A nanobody against a CENP-V/GFA domain protein

Our target is a CENP-V/GFA domain-containing protein from Gammaproteobacteria: MIKGSCHCKSIQFVIDEASLDVRRCYCETCRKLSGADYSVVALVSRSQFAMVGKRQKLSQYISKPGKTQHTCFAPIFVEVESQPDLCRVRLGLLDNRPSVNVSGHMWVSEMPSWCKIEDELPIYTHDYPGR

The starting nanobody is: QVQLVESGGGLVQAGGSLRLSCAASGRTSSIRGLGWFRQAPGKEREFVAVVSWKLDLPDYAHSVKGRFTISRDNAKNTVYLQMNSLKPEDTAVYYCAVTSGIYLYDEYDYWGQGTQVTVSS

Structure prediction before any mutation:
């Protein structure tokens, strides 16, 4: 059972997954929402993810049609209407530091000039193939 | 279509204990969590406790924390509320309800009929 929380601890969540499918996304939305060069998200089955905490600390933001961001000062997870059985959970919010493997980089077509990819992982111009 | 049946309410003296049960039946595959709520006469319904249906994520109202324990029996599709160190202020009708939401405090669509808990001083 993997546990996570926002920095203020007002929102806490759990993930029950044997392994995490972790990706880096360089699209403009991900960079602006993260305040960083990219987002790092784990794809998690909706049924394996739940959260509790103070409702007044949780906000929703529709970043584009069909894509809902759930935040507490910083993003927690994203729901995508076309993939209703999946949630994209921000890896940086995990309380334990489990061993995970990033599987690749997506939306590098929007990667800013100051970023460099220094690993040998797959690179995708846009979305991951298949998911 | 989920049906919920509460049981275990009754009359108890202050400092005593009761165990409430909520059995779920029907289309339980969409359930993400079960919550207990209570309503005293002349007051609004208030949150008491919640637990994730499949995951280990319980939470409690401040007024009951340390006294009440929520638990589940997955084989029976049943959730329990163990209420210890009861106070007259705990007197209320207790309702169970289920949510399909990831955030376990919202989206309660199905409710039980309620069970009366009365704590005498």
């Amino acid at each position: 059972m993997i546990k996570g929380s926002c920095h203020c601890k007002s929102i806490q969540f759990v993930i029950d997954e044997a392994s995490l499918d972790v990706r880096r996304c360089y699209c403009e939305t991900c960079r602006k929402l993260s305040g960083a060069d990219y987002s790092v998200v784990a794809l998690v089955s909706r049924s394996q993810f739940a959260m509790v905490g103070k409702r007044q600390k949780l906000s929703q933001y529709i970043s584009k049609p069909g894509k809902t961001q759930h935040t507490c000062f910083a993003p927690i997870f994203v729901e995508v209407e076309s993939q209703p059985d999946l949630c994209r959970v921000r890896l940086g919010l995990l309380d334990n530091r489990p061993s995970v493997n990033v599987s690749g980089h997506m939306w590098v077509s929007e990667m800013p000039s100051w970023c460099k990819i220094e690993d040998e992982l797959p690179i995708y111009t846009h979305d991951y193939p298949g998911r | 279509q989920v049906q919920l049946v509460e049981s275990g309410g009754g009359l108890v003296q202050a400092g005593g204990s009761l165990r409430l049960s909520c059995a779920a039946s029907g289309r339980t595959s969409s359930i993400r969590g079960l919550g207990w709520f209570r309503q005293a006469p002349g007051k609004e319904r208030e949150f008491v406790a919640v637990v994730s249906w499949k995951l280990d994520l319980p939470d409690y109202a401040h007024s009951v924390k340390g006294r009440f324990t929520i638990s589940r029996d997955n084989a029976k599709n049943t959730v329990y509320l163990q209420m210890n160190s009861l106070k007259p202020e705990d007197t209320a009708v207790y309702y169970c309800a289920v949510t399909s939401g990831i955030y376990l405090y919202d989206e309660y669509d199905y409710w039980g009929q309620g069970t009366q808990v009365t704590v005498s001083s």

The site centers on the target's Phe49 to Gly53 strand, with Val14 on another strand and Arg46 and Arg55 at either end. The nanobody reaches it mainly through CDR2 and CDR3, and residues are numbered sequentially along each chain. Every structure and outcome here is a computed prediction, unconfirmed by experiment. Each candidate is made from the best design so far, the current lead, and compared with it.

We begin in CDR3 with Tyr103Leu. The tyrosine lies against target Met51, Val52, Gly53, Arg55 and Leu58, and hydrogen-bonds to the backbone of Gly53 and Arg55. The change is predicted to be tolerated, and the current lead stays. Leucine gives up those bonds but still touches Met51, Val52 and Arg55, while nanobody Arg32 gains bonds to the target backbone, which may compensate.

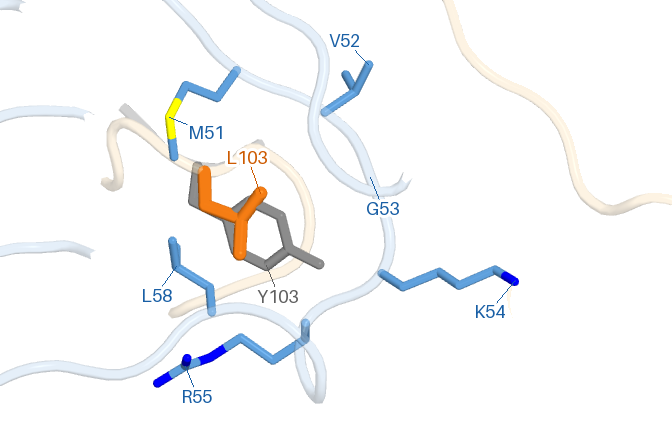
Tyr103Leu near target Met51, Val52 and Arg55, with the old side chain gray, the new one orange and the target blue. In every panel, a dashed line is a polar contact in that particular model; some don't hold up in repeat predictions, and the text doesn't count them.

In CDR2, Leu57Ile alters a residue resting on target Val14, Ala50, Met51 and Val52. This candidate ranks lower, and its placement on the target is uncertain. Isoleucine branches closer to the backbone, which may fit poorly in the loop as it stands.

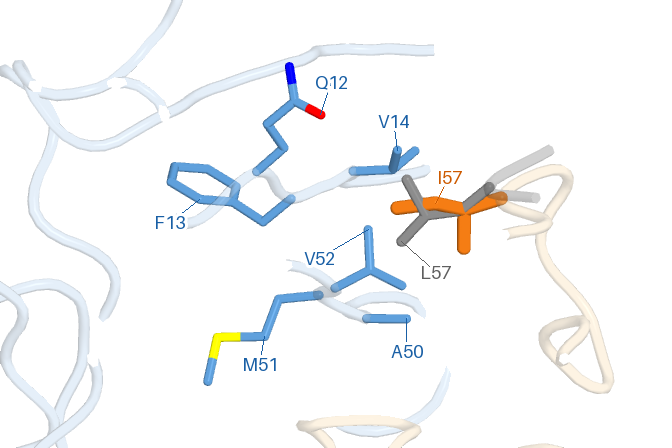
Leu57Ile beside target Val14, Ala50, Met51 and Val52.

Ile102Gly removes a side chain nestled among target Arg46, Phe49, Ala50 and Phe77, at a position whose backbone bonds to that of Met51. The prediction is severely damaging, with no reliable binding arrangement. Glycine probably leaves a hydrophobic hollow unfilled and loosens the loop.

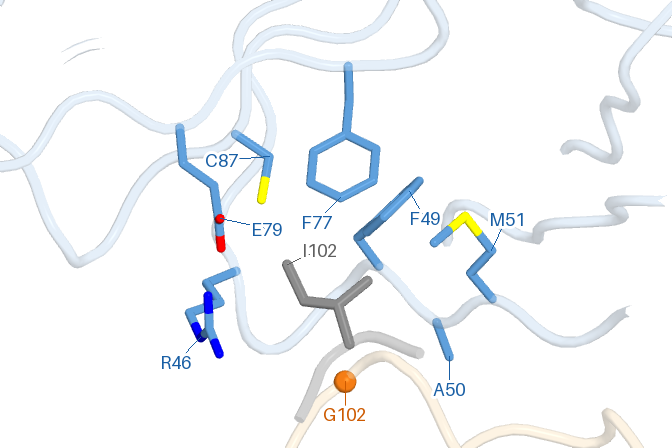
Ile102Gly among target Arg46, Phe49, Met51 and Phe77.

Asp56Lys reverses the charge of a residue that only grazes target Met1 and Val14. The ranking hardly moves, so the current lead is unchanged. Lysine is just as peripheral, suggesting that charge matters little here.

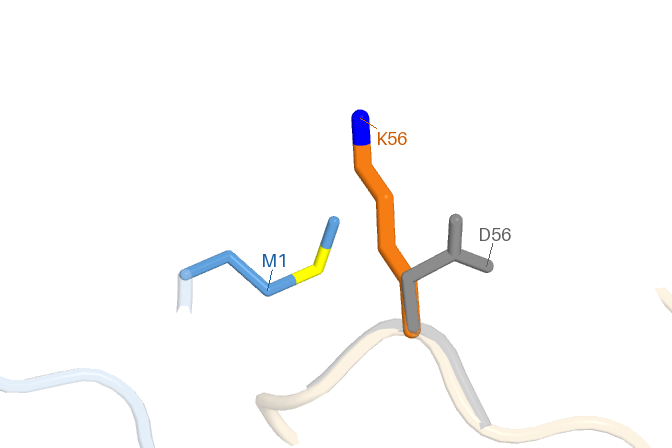
Asp56Lys near target Met1.

With Ser52Val, we change a nanobody serine that just brushes target Ala50. It ranks lower, and no dependable complex emerges. So faint a contact explains little, though a larger side chain might crowd the loop.

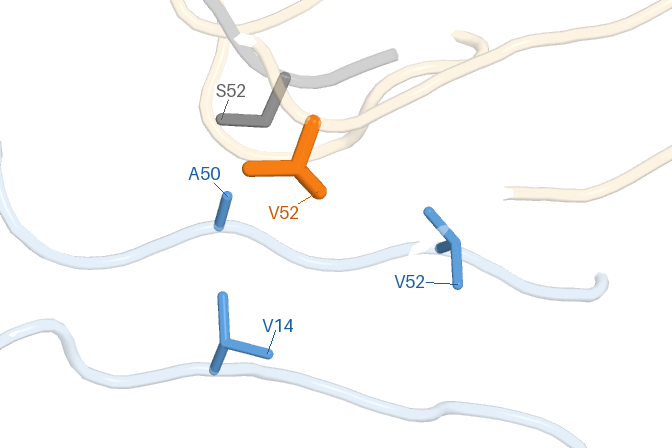
Ser52Val near target Val14, Ala50 and Val52.

Now take Asp59Phe + Tyr103Trp. The aspartate leans on target Val52, and the tyrosine spans Met51 to Leu58 with its bonds to the target backbone. Together the changes rank far lower, leaving the docking uncertain. Tryptophan may be too bulky for that spot, but we cannot separate the two effects.

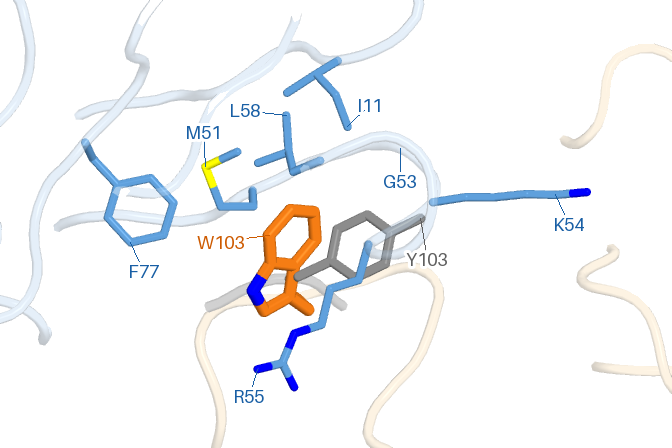
Tyr103Trp among target Met51, Gly53, Arg55 and Leu58.

Ile102Tyr returns to the isoleucine held by target Arg46, Phe49, Ala50 and Phe77. This is predicted to be very damaging, and the nanobody finds no convincing position. With glycine also faring badly, the hollow seems to need a medium-sized hydrophobic group.

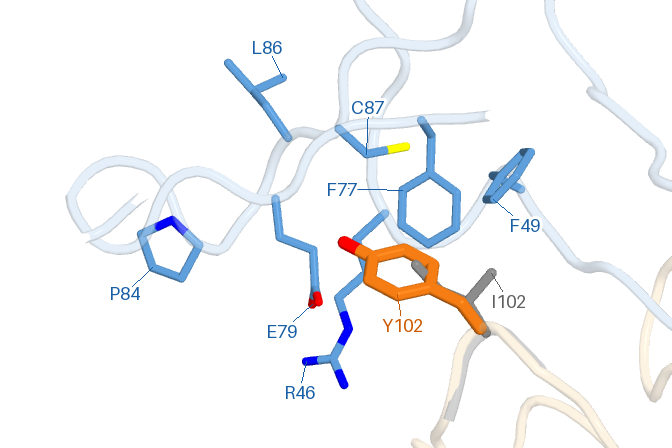
Ile102Tyr with target Arg46, Phe49, Phe77 and Glu79.

In Asp59Thr + Leu104Asp, both original residues touch target Val52; the leucine also covers Ala50 and bonds backbone to backbone with Met51. The pair ranks far lower and yields no trustworthy complex. Burying a charge against that nonpolar strand is a plausible cost, although the threonine may contribute.

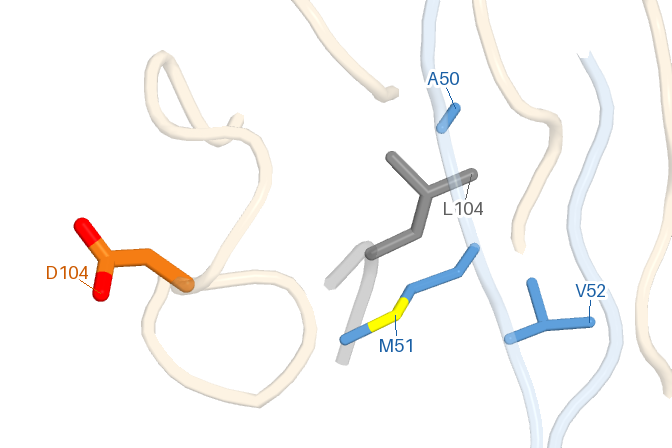
Leu104Asp laid onto the earlier design's pose, by target Ala50, Met51 and Val52.

Tyr105Gln replaces a CDR3 ring that lies on target Val52. This candidate ranks far higher and becomes the current lead. Glutamine hydrogen-bonds to the backbone of target Gly53, and its own backbone bonds to Arg55. Nanobody Arg32 and Asp59 also gain bonds to the target backbone. A flexible amide apparently suits the exposed polar groups at the strand's end better than a ring does.

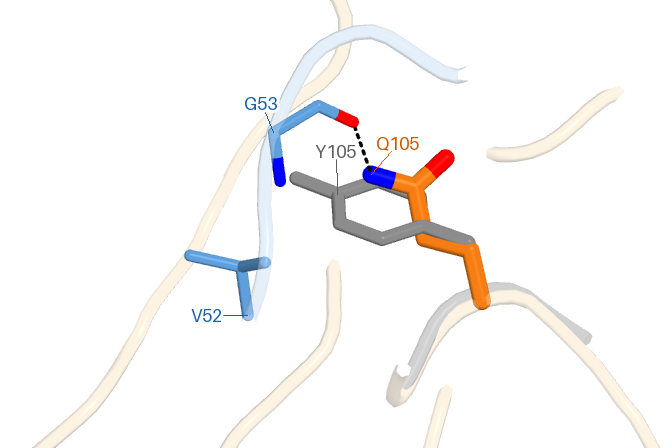
Tyr105Gln beside target Val52 and Gly53.

Over in CDR1, Arg32Met changes a residue that now bonds to the backbone of target Arg46 and Phe49, while sitting near Arg46's positive charge. It is predicted to be tolerated, without displacing the current lead. Methionine rests on target Ser47, and nanobody Asp59 loses its bond to Gly53. Relief from charge repulsion may balance the lost hydrogen bonds.

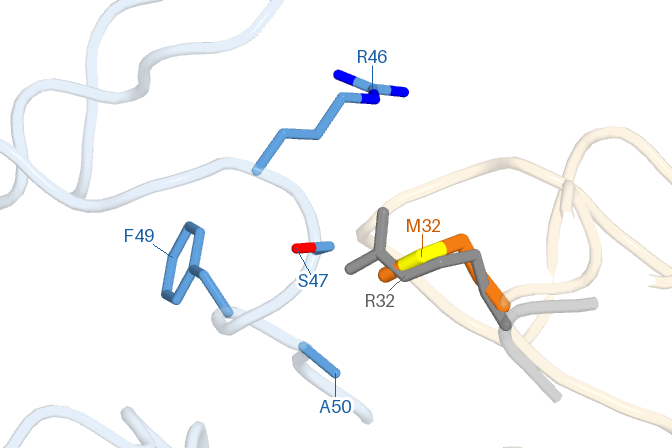
Arg32Met near target Arg46, Ser47 and Phe49.

Leu57Tyr revisits the leucine on target Val14, Ala50, Met51 and Val52. It ranks far lower. Tyrosine reaches target Phe13 and bonds to its backbone, but nanobody Leu55 loses Val14 and Ala50, and Asp59 loses its bond to Gly53. The large ring seems to make its contacts at its neighbors' expense.

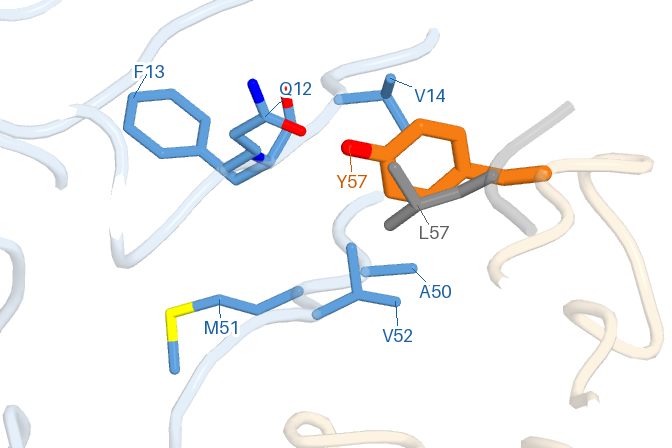
Leu57Tyr among target Phe13, Val14, Ala50 and Val52.

Ser52Phe + Pro58Ala changes two nanobody residues that skim target Ala50 and Val52, respectively. The combination is predicted to be strongly damaging. Phenylalanine settles on Ala50 and alanine remains marginal, while nanobody Leu55 loses target Phe49 and Ala50. The ring may push Leu55 aside, though losing proline could also reshape the loop.

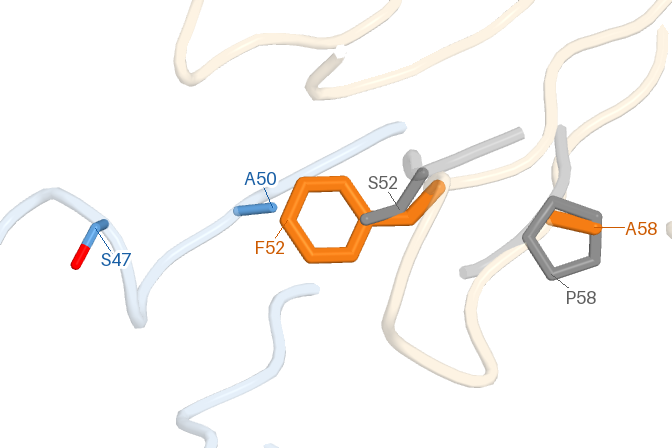
Ser52Phe + Pro58Ala, with target Ser47 and Ala50.

Asp59Tyr exchanges an aspartate that touches target Val52 and bonds to the backbone of Gly53. This proves advantageous in the prediction, and it becomes the current lead. Tyrosine loses the bond but lies across both residues. Glycine has no side chain, so it likely offers a flat resting place for a ring. That casts more suspicion on tryptophan in the earlier Asp59Phe + Tyr103Trp pair, without settling the matter.

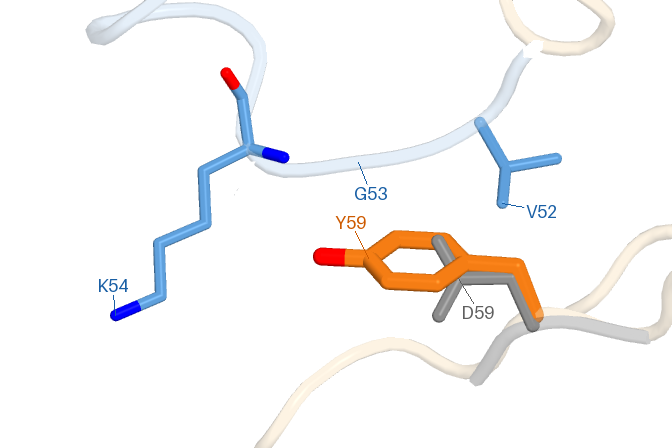
Asp59Tyr by target Val52, Gly53 and Lys54.

Consider Leu57Met + Asp106Glu. The leucine still covers target Val14 and Ala50 through Val52, and the aspartate forms a salt bridge with target Arg55. The candidate ranks lower. Methionine reaches Gln12 and Phe13 but leaves Ala50 and Met51; glutamate keeps the bridge and adds packing on Arg55. Nanobody Gln105 loses its backbone bond to that arginine, a possible cost, but either change could be responsible.

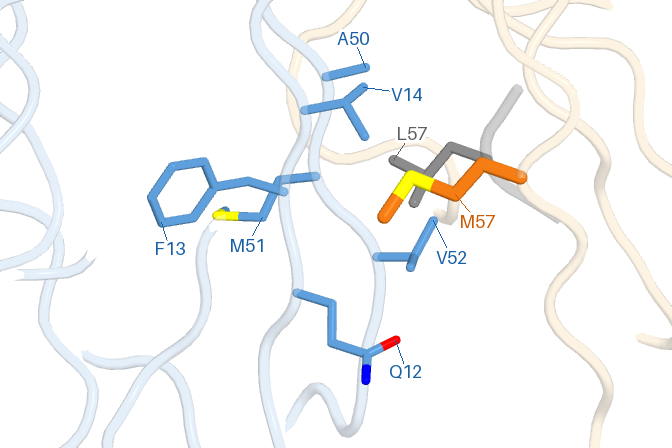
Leu57Met among target Gln12, Phe13, Val14 and Val52.

Leu57Ile + Pro58Thr changes the same leucine along with the neighboring proline, which has no consistent contact with the target. This ranks higher, and both changes enter the current lead. Isoleucine sits on target Phe13, Val14 and Val52, while threonine only brushes Val52. Recall that isoleucine alone ranked lower in the starting design. Replacing proline may let the loop accommodate it, but Tyr59 and Gln105 have also arrived since, so the cause remains open.

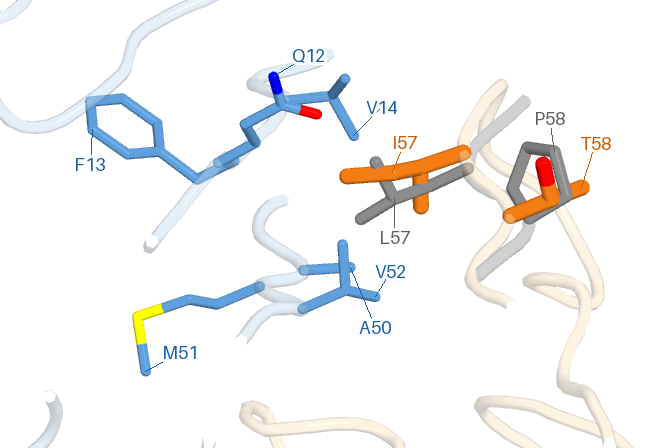
Leu57Ile + Pro58Thr, with target Phe13, Val14 and Val52.

Tyr59Gly + Leu104Glu removes the ring over target Val52 and Gly53, and the leucine on Ala50 and Val52 whose backbone bonds to Met51. The predicted damage is large, and no credible complex forms. Lost packing and a charge on a nonpolar surface could both contribute.

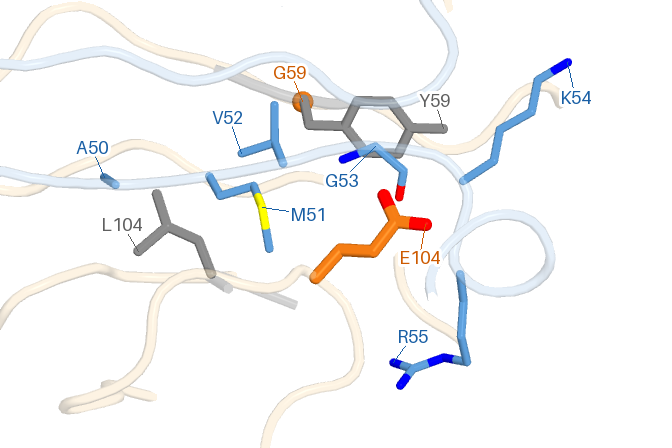
Tyr59Gly + Leu104Glu laid onto the earlier design's pose, along target Ala50 to Arg55.

Gln105Gly strips the side chain from the residue that bonds to target Gly53 and Arg55. It ranks lower, so glutamine stays. Glycine makes no lasting contact, and nanobody Leu104 loses target Ala50. Glutamine's advantage therefore seems to involve its own bonding, beyond simply removing tyrosine's bulk.

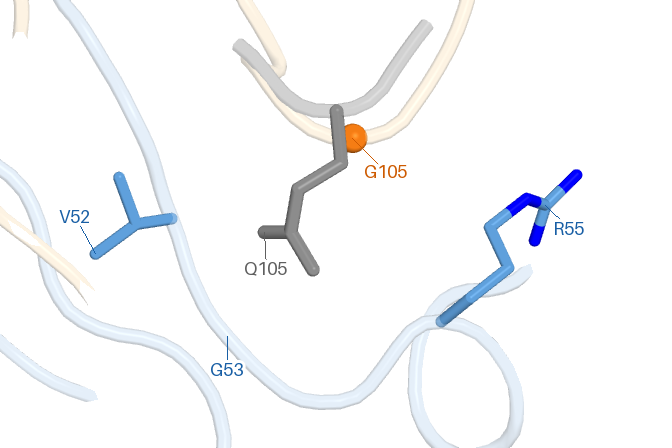
Gln105Gly near target Val52, Gly53 and Arg55.

The best design overall carries Leu57Ile + Pro58Thr + Asp59Tyr + Tyr105Gln. It ranks far higher than the start, and its interface is predicted with confidence.

Its sequence is: QVQLVESGGGLVQAGGSLRLSCAASGRTSSIRGLGWFRQAPGKEREFVAVVSWKLDITYYAHSVKGRFTISRDNAKNTVYLQMNSLKPEDTAVYYCAVTSGIYLQDEYDYWGQGTQVTVSS

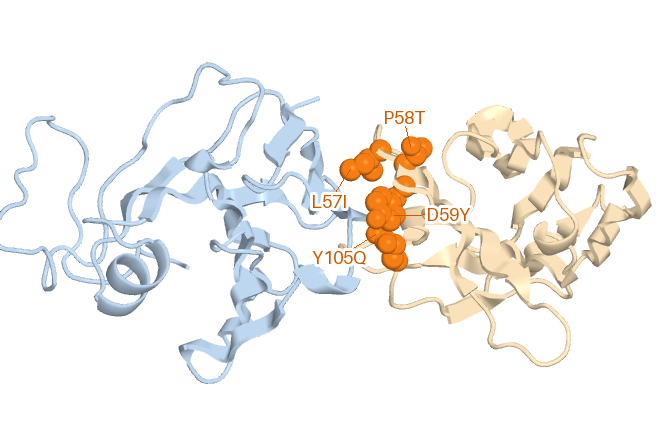
The final complex, with the target pale blue, the nanobody pale orange and the changed side chains as orange spheres.

So what does this target want? The predictions favor a CDR3 that follows the target strand, with nanobody Ile102 and Leu104 bonding to the Met51 backbone. Position 102 appears to need a medium hydrophobic side chain against target Phe49 and Phe77, and position 104 is best left nonpolar over Ala50 and Val52. Position 103 accepts tyrosine or leucine. At the strand's end, the predictions favor glutamine at 105 for hydrogen bonding, and the best design keeps Asp106 paired with target Arg55.

In CDR2, they favor tyrosine at 59 over target Val52 and Gly53, and a branched aliphatic residue at 57 against Val14, with isoleucine succeeding only in the later design alongside Thr58. Nanobody Leu55 should keep its broad contact around target Val14 and Phe49. Positions 32 and 56 look more forgiving.

Avoid glycine or tyrosine at 102, glycine at 105 and tyrosine at 57. Be wary also of larger residues at the nanobody's position 52, and of tryptophan at 103 or acids at 104, though these last two appear only in paired changes. A new contact seems worth having only if the neighboring residues keep their grip on the target.